Q: An arginine, long-armed and positively charged, sits on a helix of the target, a bacterial DUF3368 domain-containing protein. The binder is an 89-residue minibinder.

Target sequence: MPEIIFDTCVLSNFALTGSLPLIRTLYPTSAFVSEMVVLENLRGIQKGISALAAVRTALNEGGLQEISLLHPEERRLFENLSVSLGFGESSCIAIARQRGYVFACDDRAARKEATLCGVRLTGTVGILIKATRNGILDLKKANSLLKKMVAEGFFAPVQRIERHMVQ

Starting binder: DEYEEKFEKMVELFEKFLEEYRKAKEEGKSVEEKMELFEKFVEEVREVFPGVDDEEIYLKIWLAFDLYGGEDSDEISDLHIEYVQKKNQ

Modelled complex:
């Protein structure tokens, strides 16, 4: 199972819909967040978005693991990317490049920069499809979650997940 | 719906590309020959979605990898990364 590092917005999609436990089931020992993503999550909670506290619960219980920019190469790339990207995104890309993690991100600009850095990507819809292929969700439930995420502000690249996508 | 038809056509194009890619891999084709197959696929997707900028085309291609790549997804992701890097030089 490849290690995966999560952008703030992807985590929020799952937290806002009560589906964050899916991430622990899919990536039981391999799901990471950067310290910058943790700070962004805390800011969301402080603004009154109480459902985002599910991320704190996952961190405390070991379903998500916080990691820091440890290598000079990570810090250098983080600083360069932070000129045009948010700190959460920049830290995730820097770590993913250095450590060979997959980056879970939906933001168009961040996905472009990650690709330019040679970082492999997934996103919110890809994670839902993986959960469905693995039998953790059925198709009806996956589409119910997608619809709820869109209602909470997710700009999804597809309107629905089709049966042929999960076979 | 017109968008659904375009999306289904893109899926057909991606599945055709996957078949051609797997055959080229079995035949021992070069990295450049496999990249030509990928470039043909990208151009076919542009024709399905006229007037869409390159970055939105690349997002659709990343979605296709997530949806349909299977065992080949890592290798094809590397091909896509190389393509994007080359186009941005």
């Amino acid at each position: 199972m490849p290690e995966i590092i999560f952008d703030t917005c992807v985590l929020s999609n799952f937290a806002l819909t009560g589906s964050l436990p899916l991430i622990r089931t899919l990536y039981p020992t391999s799901a990471f967040v950067s310290e910058m993503v943790v700070l962004e999550n805390l800011r969301g909670i402080q603004k009154g978005i109480s459902a985002l506290a599910a991320v704190r619960t996952a961190l405390n219980e070991g379903g998500l693991q916080e990691i820091s920019l440890l290598h000079p190469e990570e810090r250098r790339l983080f600083e360069n990317l932070s000129v045009s990207l948010g700190f959460g995104e920049s830290s995730c890309i820097a770590i993913a490049r250095q450590r060979g993690y997959v980056f879970a991100c939906d933001d168009r600009a961040a996905r472009k920069e990650a690709t330019l850095c040679g970082v492999r990507l997934t996103g919110t819809v890809g994670i839902l499809i993986k959960a469905t292929r693995n039998g953790i969700l059925d198709l009806k439930k996956a589409n119910s979650l997608l619809k709820k995420m869109v209602a909470e502000g997710f700009f999804a690249p597809v309107q629905r997940i089709e049966r042929h996508m999960v076979q | 719906d017109e968008y659904e038809e375009k999306f289904e056509k893109m899926v057909e194009l991606f599945e055709k590309f996957l078949e051609e890619y797997r055959k080229a891999k079995e035949e021992g084709k070069s990295v450049e020959e496999k990249m030509e197959l990928f470039e043909k696929f990208v151009e076919e997707v542009r024709e399905v979605f006229p007037g869409v900028d390159d970055e939105e085309i690349y997002l659709k291609i990343w979605l296709a990898f997530d949806l349909y790549g299977g065992e080949d997804s890592d290798e094809i992701s590397d091909l896509h990364i190389e393509y994007v890097q080359k186009k941005n030089q």

What do the answers rest on?

A: Every structure and effect is computed, not measured, and reflects a prediction of how well the two proteins meet. The starting binder is the current lead until a change beats it, and it has no reliable placement on the target.

Q: How does the first step, p.Ile81Gln, affect the binder's recognition of the target?

A: Recognition is predicted to suffer. The change puts a polar amide in place of a branched hydrocarbon on the binder's fourth helix. Neither version docks convincingly, so contacts cannot explain the drop, and the starting binder stays.

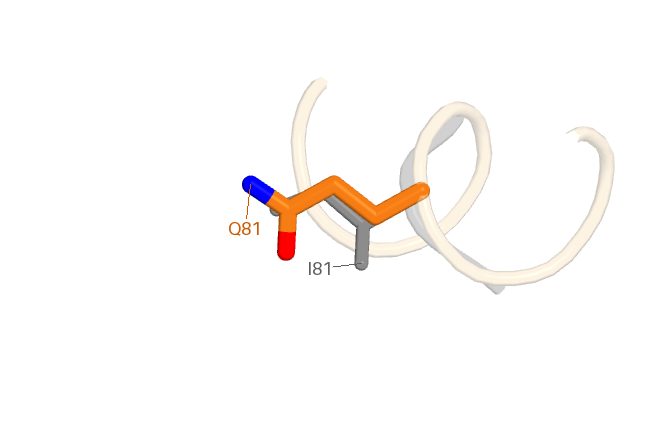
The p.Ile81Gln change, with the old binder overlaid on the new pose, the old side chain gray and the new one orange; target residues, blue in these close-ups, are too distant to appear. Only one of the repeated predictions is pictured each time, with dashes for its possible hydrogen bonds; some don't hold up in repeat predictions, and the text doesn't count them.

Q: Does p.Glu55Tyr retain, exceed or fall short of the current lead's binding?

A: It falls short in the prediction. An acid on the binder's third helix becomes a neutral aromatic ring. The placement is uncertain before and after, so no particular contact can be blamed.

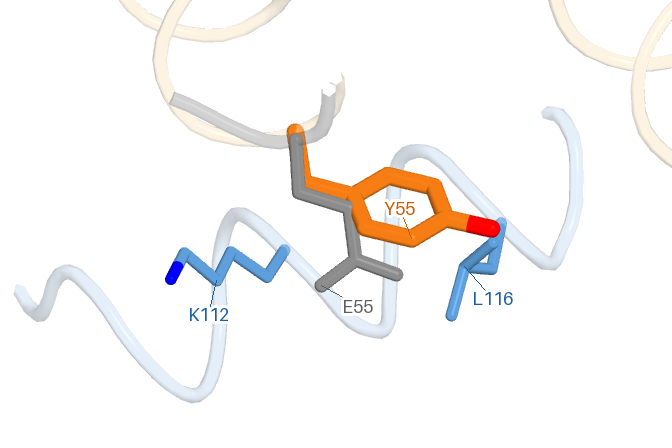
The p.Glu55Tyr change near target Lys112 and Leu116, with the old binder overlaid on the new pose.

Q: True or false: p.Leu67Asp would cost the binder some binding.

A: True, binding is predicted to drop. A hydrophobic side chain on the third helix becomes a short acid, which is generally costly to bury. With neither version settling on the target, that explanation is only a guess.

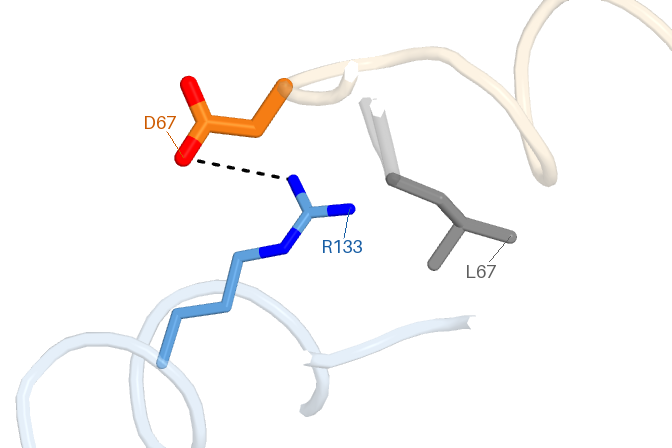
The p.Leu67Asp change near target Arg133, with the old binder overlaid on the new pose.

Q: Would p.Trp62Leu hurt how the binder sticks?

A: No, it is predicted to help. The binder now takes a credible pose, with Leu62 of its third helix resting against target Arg111 and Leu121. Leucine suits both a neighboring leucine and the hydrocarbon stem of an arginine, and the tryptophan may have been too bulky to let the helix approach. This variant becomes the current lead.

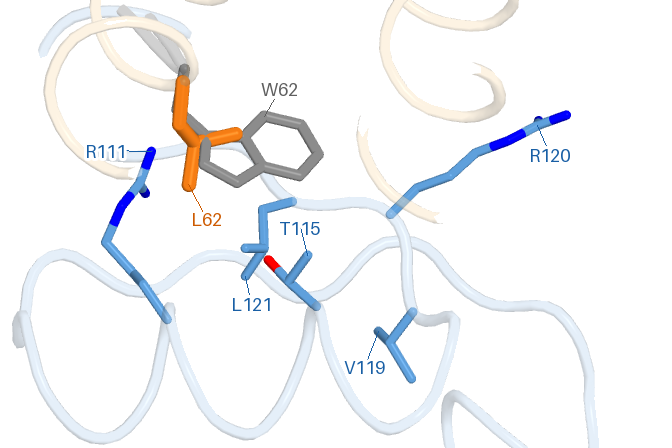
The p.Trp62Leu change among target Arg111, Thr115, Val119, Arg120 and Leu121.

Q: What does p.Glu56Phe do to recognition?

A: Predicted recognition suffers. In the current lead, Glu56 on the third helix forms a salt bridge with target Arg108. Phenylalanine cannot make that pairing, and the pose becomes unreliable. Either the lost charge or the ring's bulk could be responsible, and Glu56 stays.

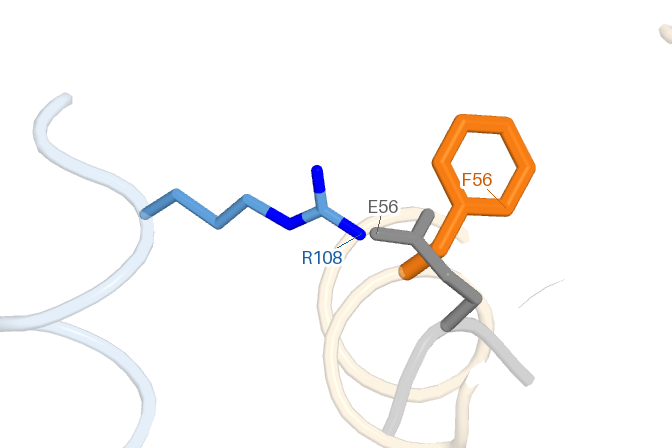
The p.Glu56Phe change beside target Arg108.

Q: Where does p.Leu59Asp stand against the current lead?

A: It exceeds the lead's predicted binding by a wide margin. Leu59, on the third helix, lies against target Arg108, whereas Asp59 forms a salt bridge with target Arg111. Binder Glu56 also comes to pack against Arg108. An acid seems a better match than a hydrocarbon for this positive patch, and the change joins Leu62 in the current lead.

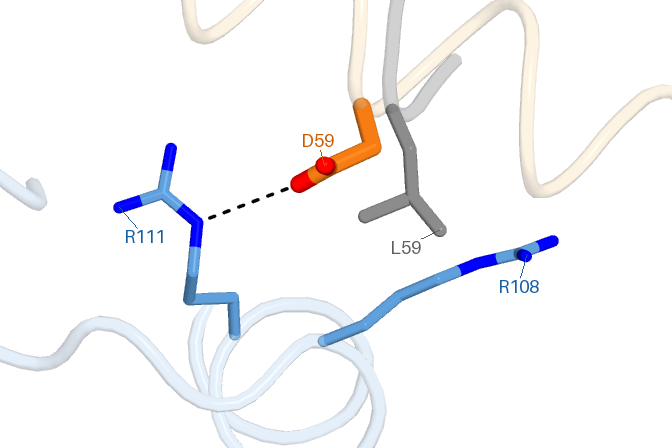
The p.Leu59Asp change with target Arg108 and Arg111.

Q: True or false: p.Gln85Arg would give up some binding.

A: True, and the predicted loss is large. Gln85, on the fourth helix, touches target Leu116 and hydrogen-bonds to its backbone. Arginine keeps those interactions but brings a positive charge close to target Arg97. Repulsion is the likely cause, so the neutral glutamine stays.

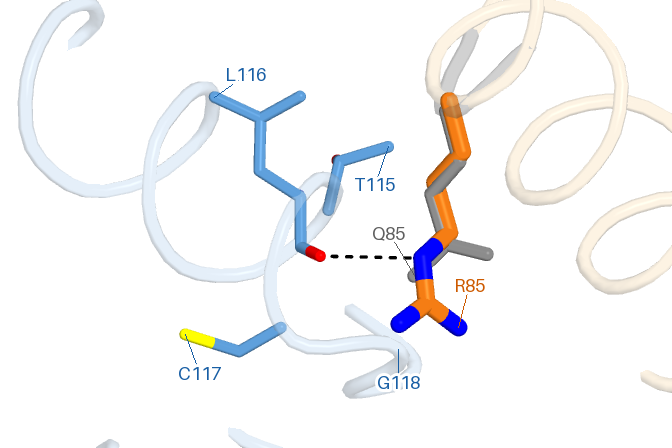
The p.Gln85Arg change alongside target Thr115, Leu116, Cys117 and Gly118.

Q: Would p.Ile81Thr weaken the binder's hold?

A: Yes, it is predicted to hurt badly. In the current lead, Ile81 lies over Gly118 and Arg120 in a target loop, and with threonine the binder has no dependable pose. Glycine lacks a side chain, so a nonpolar group can sit close against the backbone there. Threonine and the earlier glutamine are both more polar than isoleucine, which suggests that this position needs hydrophobic bulk.

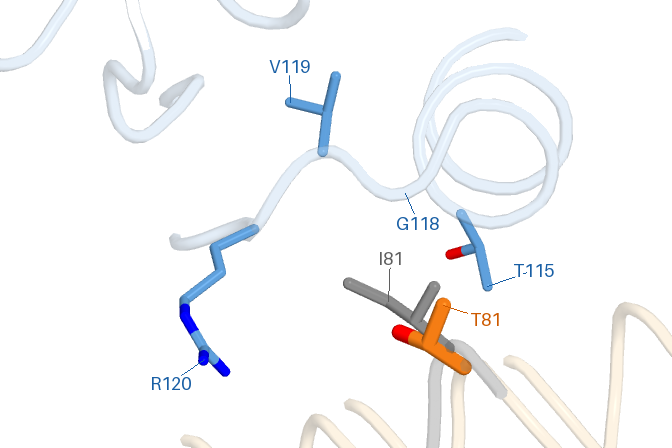
The p.Ile81Thr change facing target Thr115, Gly118, Val119 and Arg120.

Q: Help me understand the effect of p.Asp59Asn on recognition.

A: Recognition suffers sharply in the prediction. Asparagine has nearly the shape of aspartate but no charge, so it cannot form the salt bridge with target Arg111, and the docking becomes uncertain. Since both leucine and asparagine fare much worse than aspartate, the negative charge itself appears to be what counts.

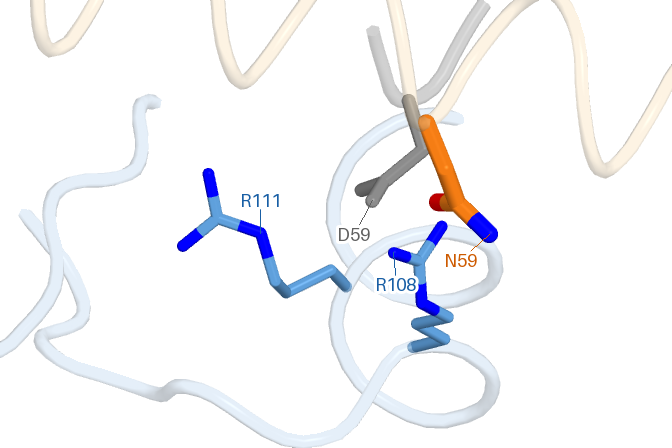
The p.Asp59Asn change with target Arg108 and Arg111.

Q: Does p.Glu56Ile match the current lead's binding, beat it or fall behind?

A: It roughly matches it, as predicted binding goes. Glu56 packs against target Arg108, while isoleucine only grazes that residue. The acid therefore looks dispensable in this lead. The earlier phenylalanine may have been too large, or Glu56 may have mattered more before Asp59 arrived. With no clear gain, the lead keeps its glutamate.

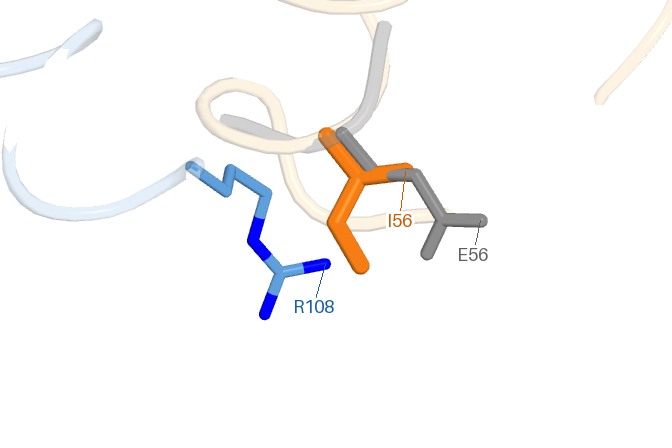
The p.Glu56Ile change beside target Arg108.

Q: True or false: p.Leu63Asn would cost some binding.

A: False; predicted binding rises greatly. Leu63, on the third helix, rests on target Pro157. Asparagine keeps that contact and adds a hydrogen bond to target Arg111, already the partner of Asp59, which plausibly steadies the arginine.

The surroundings shift too. Binder Glu55 loses a salt bridge with target Lys112 and packs against Arg108. Binder Leu67 loses a backbone hydrogen bond to target Arg133 and reaches Val158. The gain may owe something to this reseating, and Asn63 is carried into the current lead.

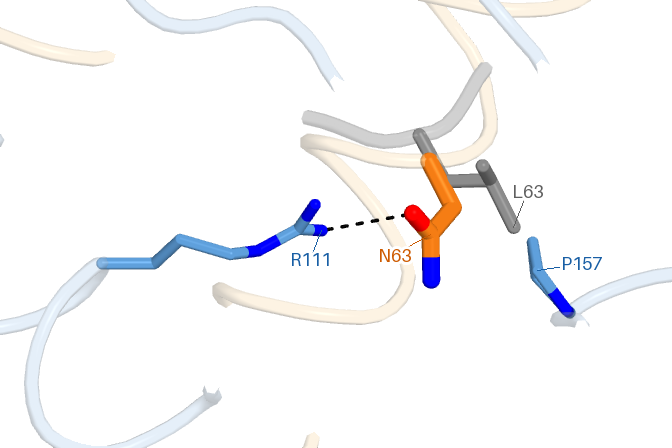
The p.Leu63Asn change with target Arg111 and Pro157.

Q: Would p.Phe7Gln hurt how the binder sticks?

A: No, likely no real effect is predicted. Phe7, on the first helix, touches target Val158, whereas glutamine makes no lasting contact with the target. That hydrophobic contact apparently contributes little. The current lead is unchanged.

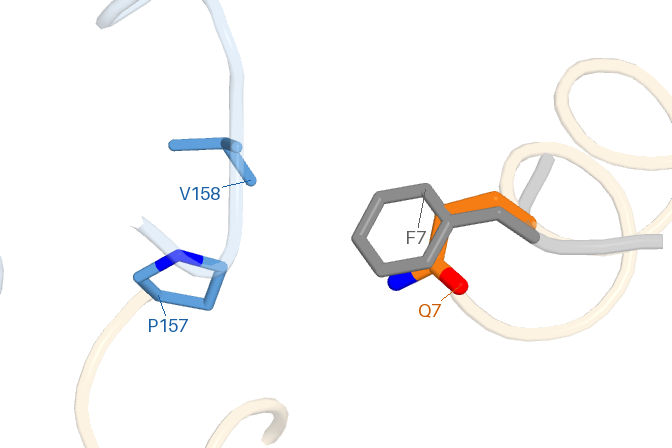
The p.Phe7Gln change near target Pro157 and Val158.

Q: How does recognition respond to p.Asp72Glu?

A: It is predicted to suffer heavily. Neither acid at this fourth-helix position touches the target consistently, so direct contacts do not explain the loss. Elsewhere, binder Glu55 regains its salt bridge with target Lys112, but Glu55 and Glu56 stop packing against Arg108, and binder Leu67 leaves target Val158. The longer side chain may disturb the binder's own structure or how it sits. Asp72 stays.

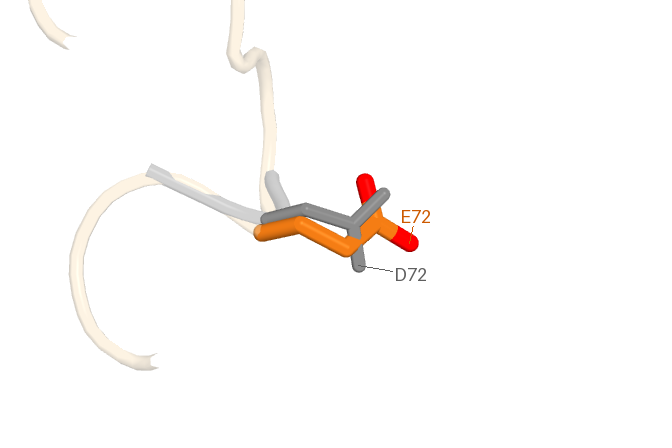
The p.Asp72Glu change, with no target residue near enough to be drawn.

Q: Does p.Asp66Glu retain, exceed or fall short of the current lead's binding?

A: It falls far short in the prediction. Asp66, on the third helix, nestles against target Thr122, hydrogen-bonds to it and to the backbone of Gly123, and forms a salt bridge with Lys130.

Glutamate, longer by a carbon, pairs with target Arg111 instead. It still touches Thr122 and bonds to Gly123, and it adds packing and a backbone hydrogen bond at Gly126. But the Thr122 hydrogen bond and the Lys130 bridge disappear, while binder Glu55 leaves target Arg108 and binder Asn63 leaves Pro157. The charge is the same, so reach probably decides this position, and the shorter acid stays.

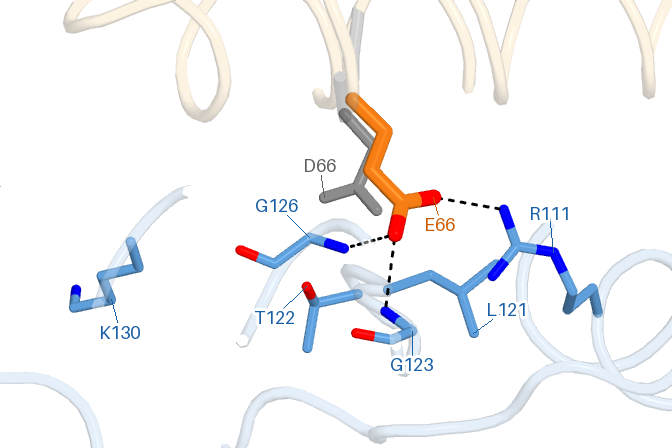
The p.Asp66Glu change among target Arg111, Leu121, Thr122, Gly123, Gly126 and Lys130.

Q: True or false: p.Leu67Phe would sacrifice some binding.

A: False; predicted binding is about the same. Leu67 sits against a hydrophobic patch of target Val125, Ile129, Pro157, Val158 and Met165. Phenylalanine covers much the same surface, trading Met165 for Gly126. Taken with the less certain aspartate result, this suggests that the patch prefers a nonpolar side chain but tolerates different shapes. The current lead keeps leucine.

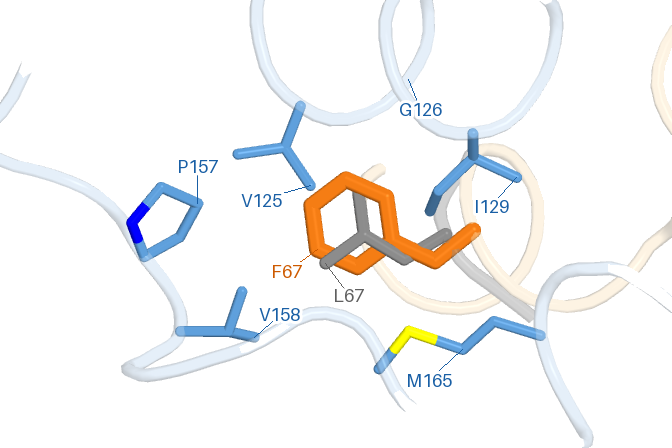
The p.Leu67Phe change against target Val125, Gly126, Ile129, Pro157, Val158 and Met165.

Q: Which design comes out best overall?

A: The one carrying p.Leu59Asp+p.Trp62Leu+p.Leu63Asn, all on the third helix. It is predicted to bind far better than the starting binder, and its modelled interface is confident.

Final binder: DEYEEKFEKMVELFEKFLEEYRKAKEEGKSVEEKMELFEKFVEEVREVFPGVDDEEIYDKILNAFDLYGGEDSDEISDLHIEYVQKKNQ

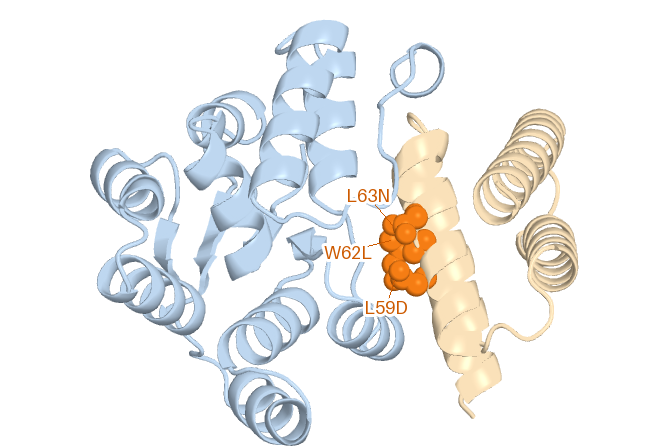
The whole final complex, with the target pale blue, the binder pale orange and the side chains that differ from the start as orange spheres.

Q: What does this target want from a binder?

A: The predictions favor a helix that meets target Arg111 in several ways: an acid at binder position 59 for its charge, a small amide at 63 for a hydrogen bond, and a leucine at 62 to pack against it and Leu121. Farther along, they favor a short acid at 66 for target Thr122, Gly123 and Lys130, and leucine or phenylalanine at 67 for the hydrophobic patch.

On the fourth helix, they favor isoleucine at 81 over target Gly118 and neutral glutamine at 85 beside Leu116. Binder Asp74 and Asp78 also form salt bridges with target Arg120, though no step tests them. Position 7 appears forgiving, and 56 accepts isoleucine.

The predictions argue against a neutral residue at 59, tryptophan at 62, phenylalanine at 56, polar groups at 81 and a positive charge at 85, and less firmly against tyrosine at 55 and aspartate at 67. They also disfavor lengthening aspartate to glutamate at 66 or 72, even though the charge is preserved and position 72 makes no steady contact with the target.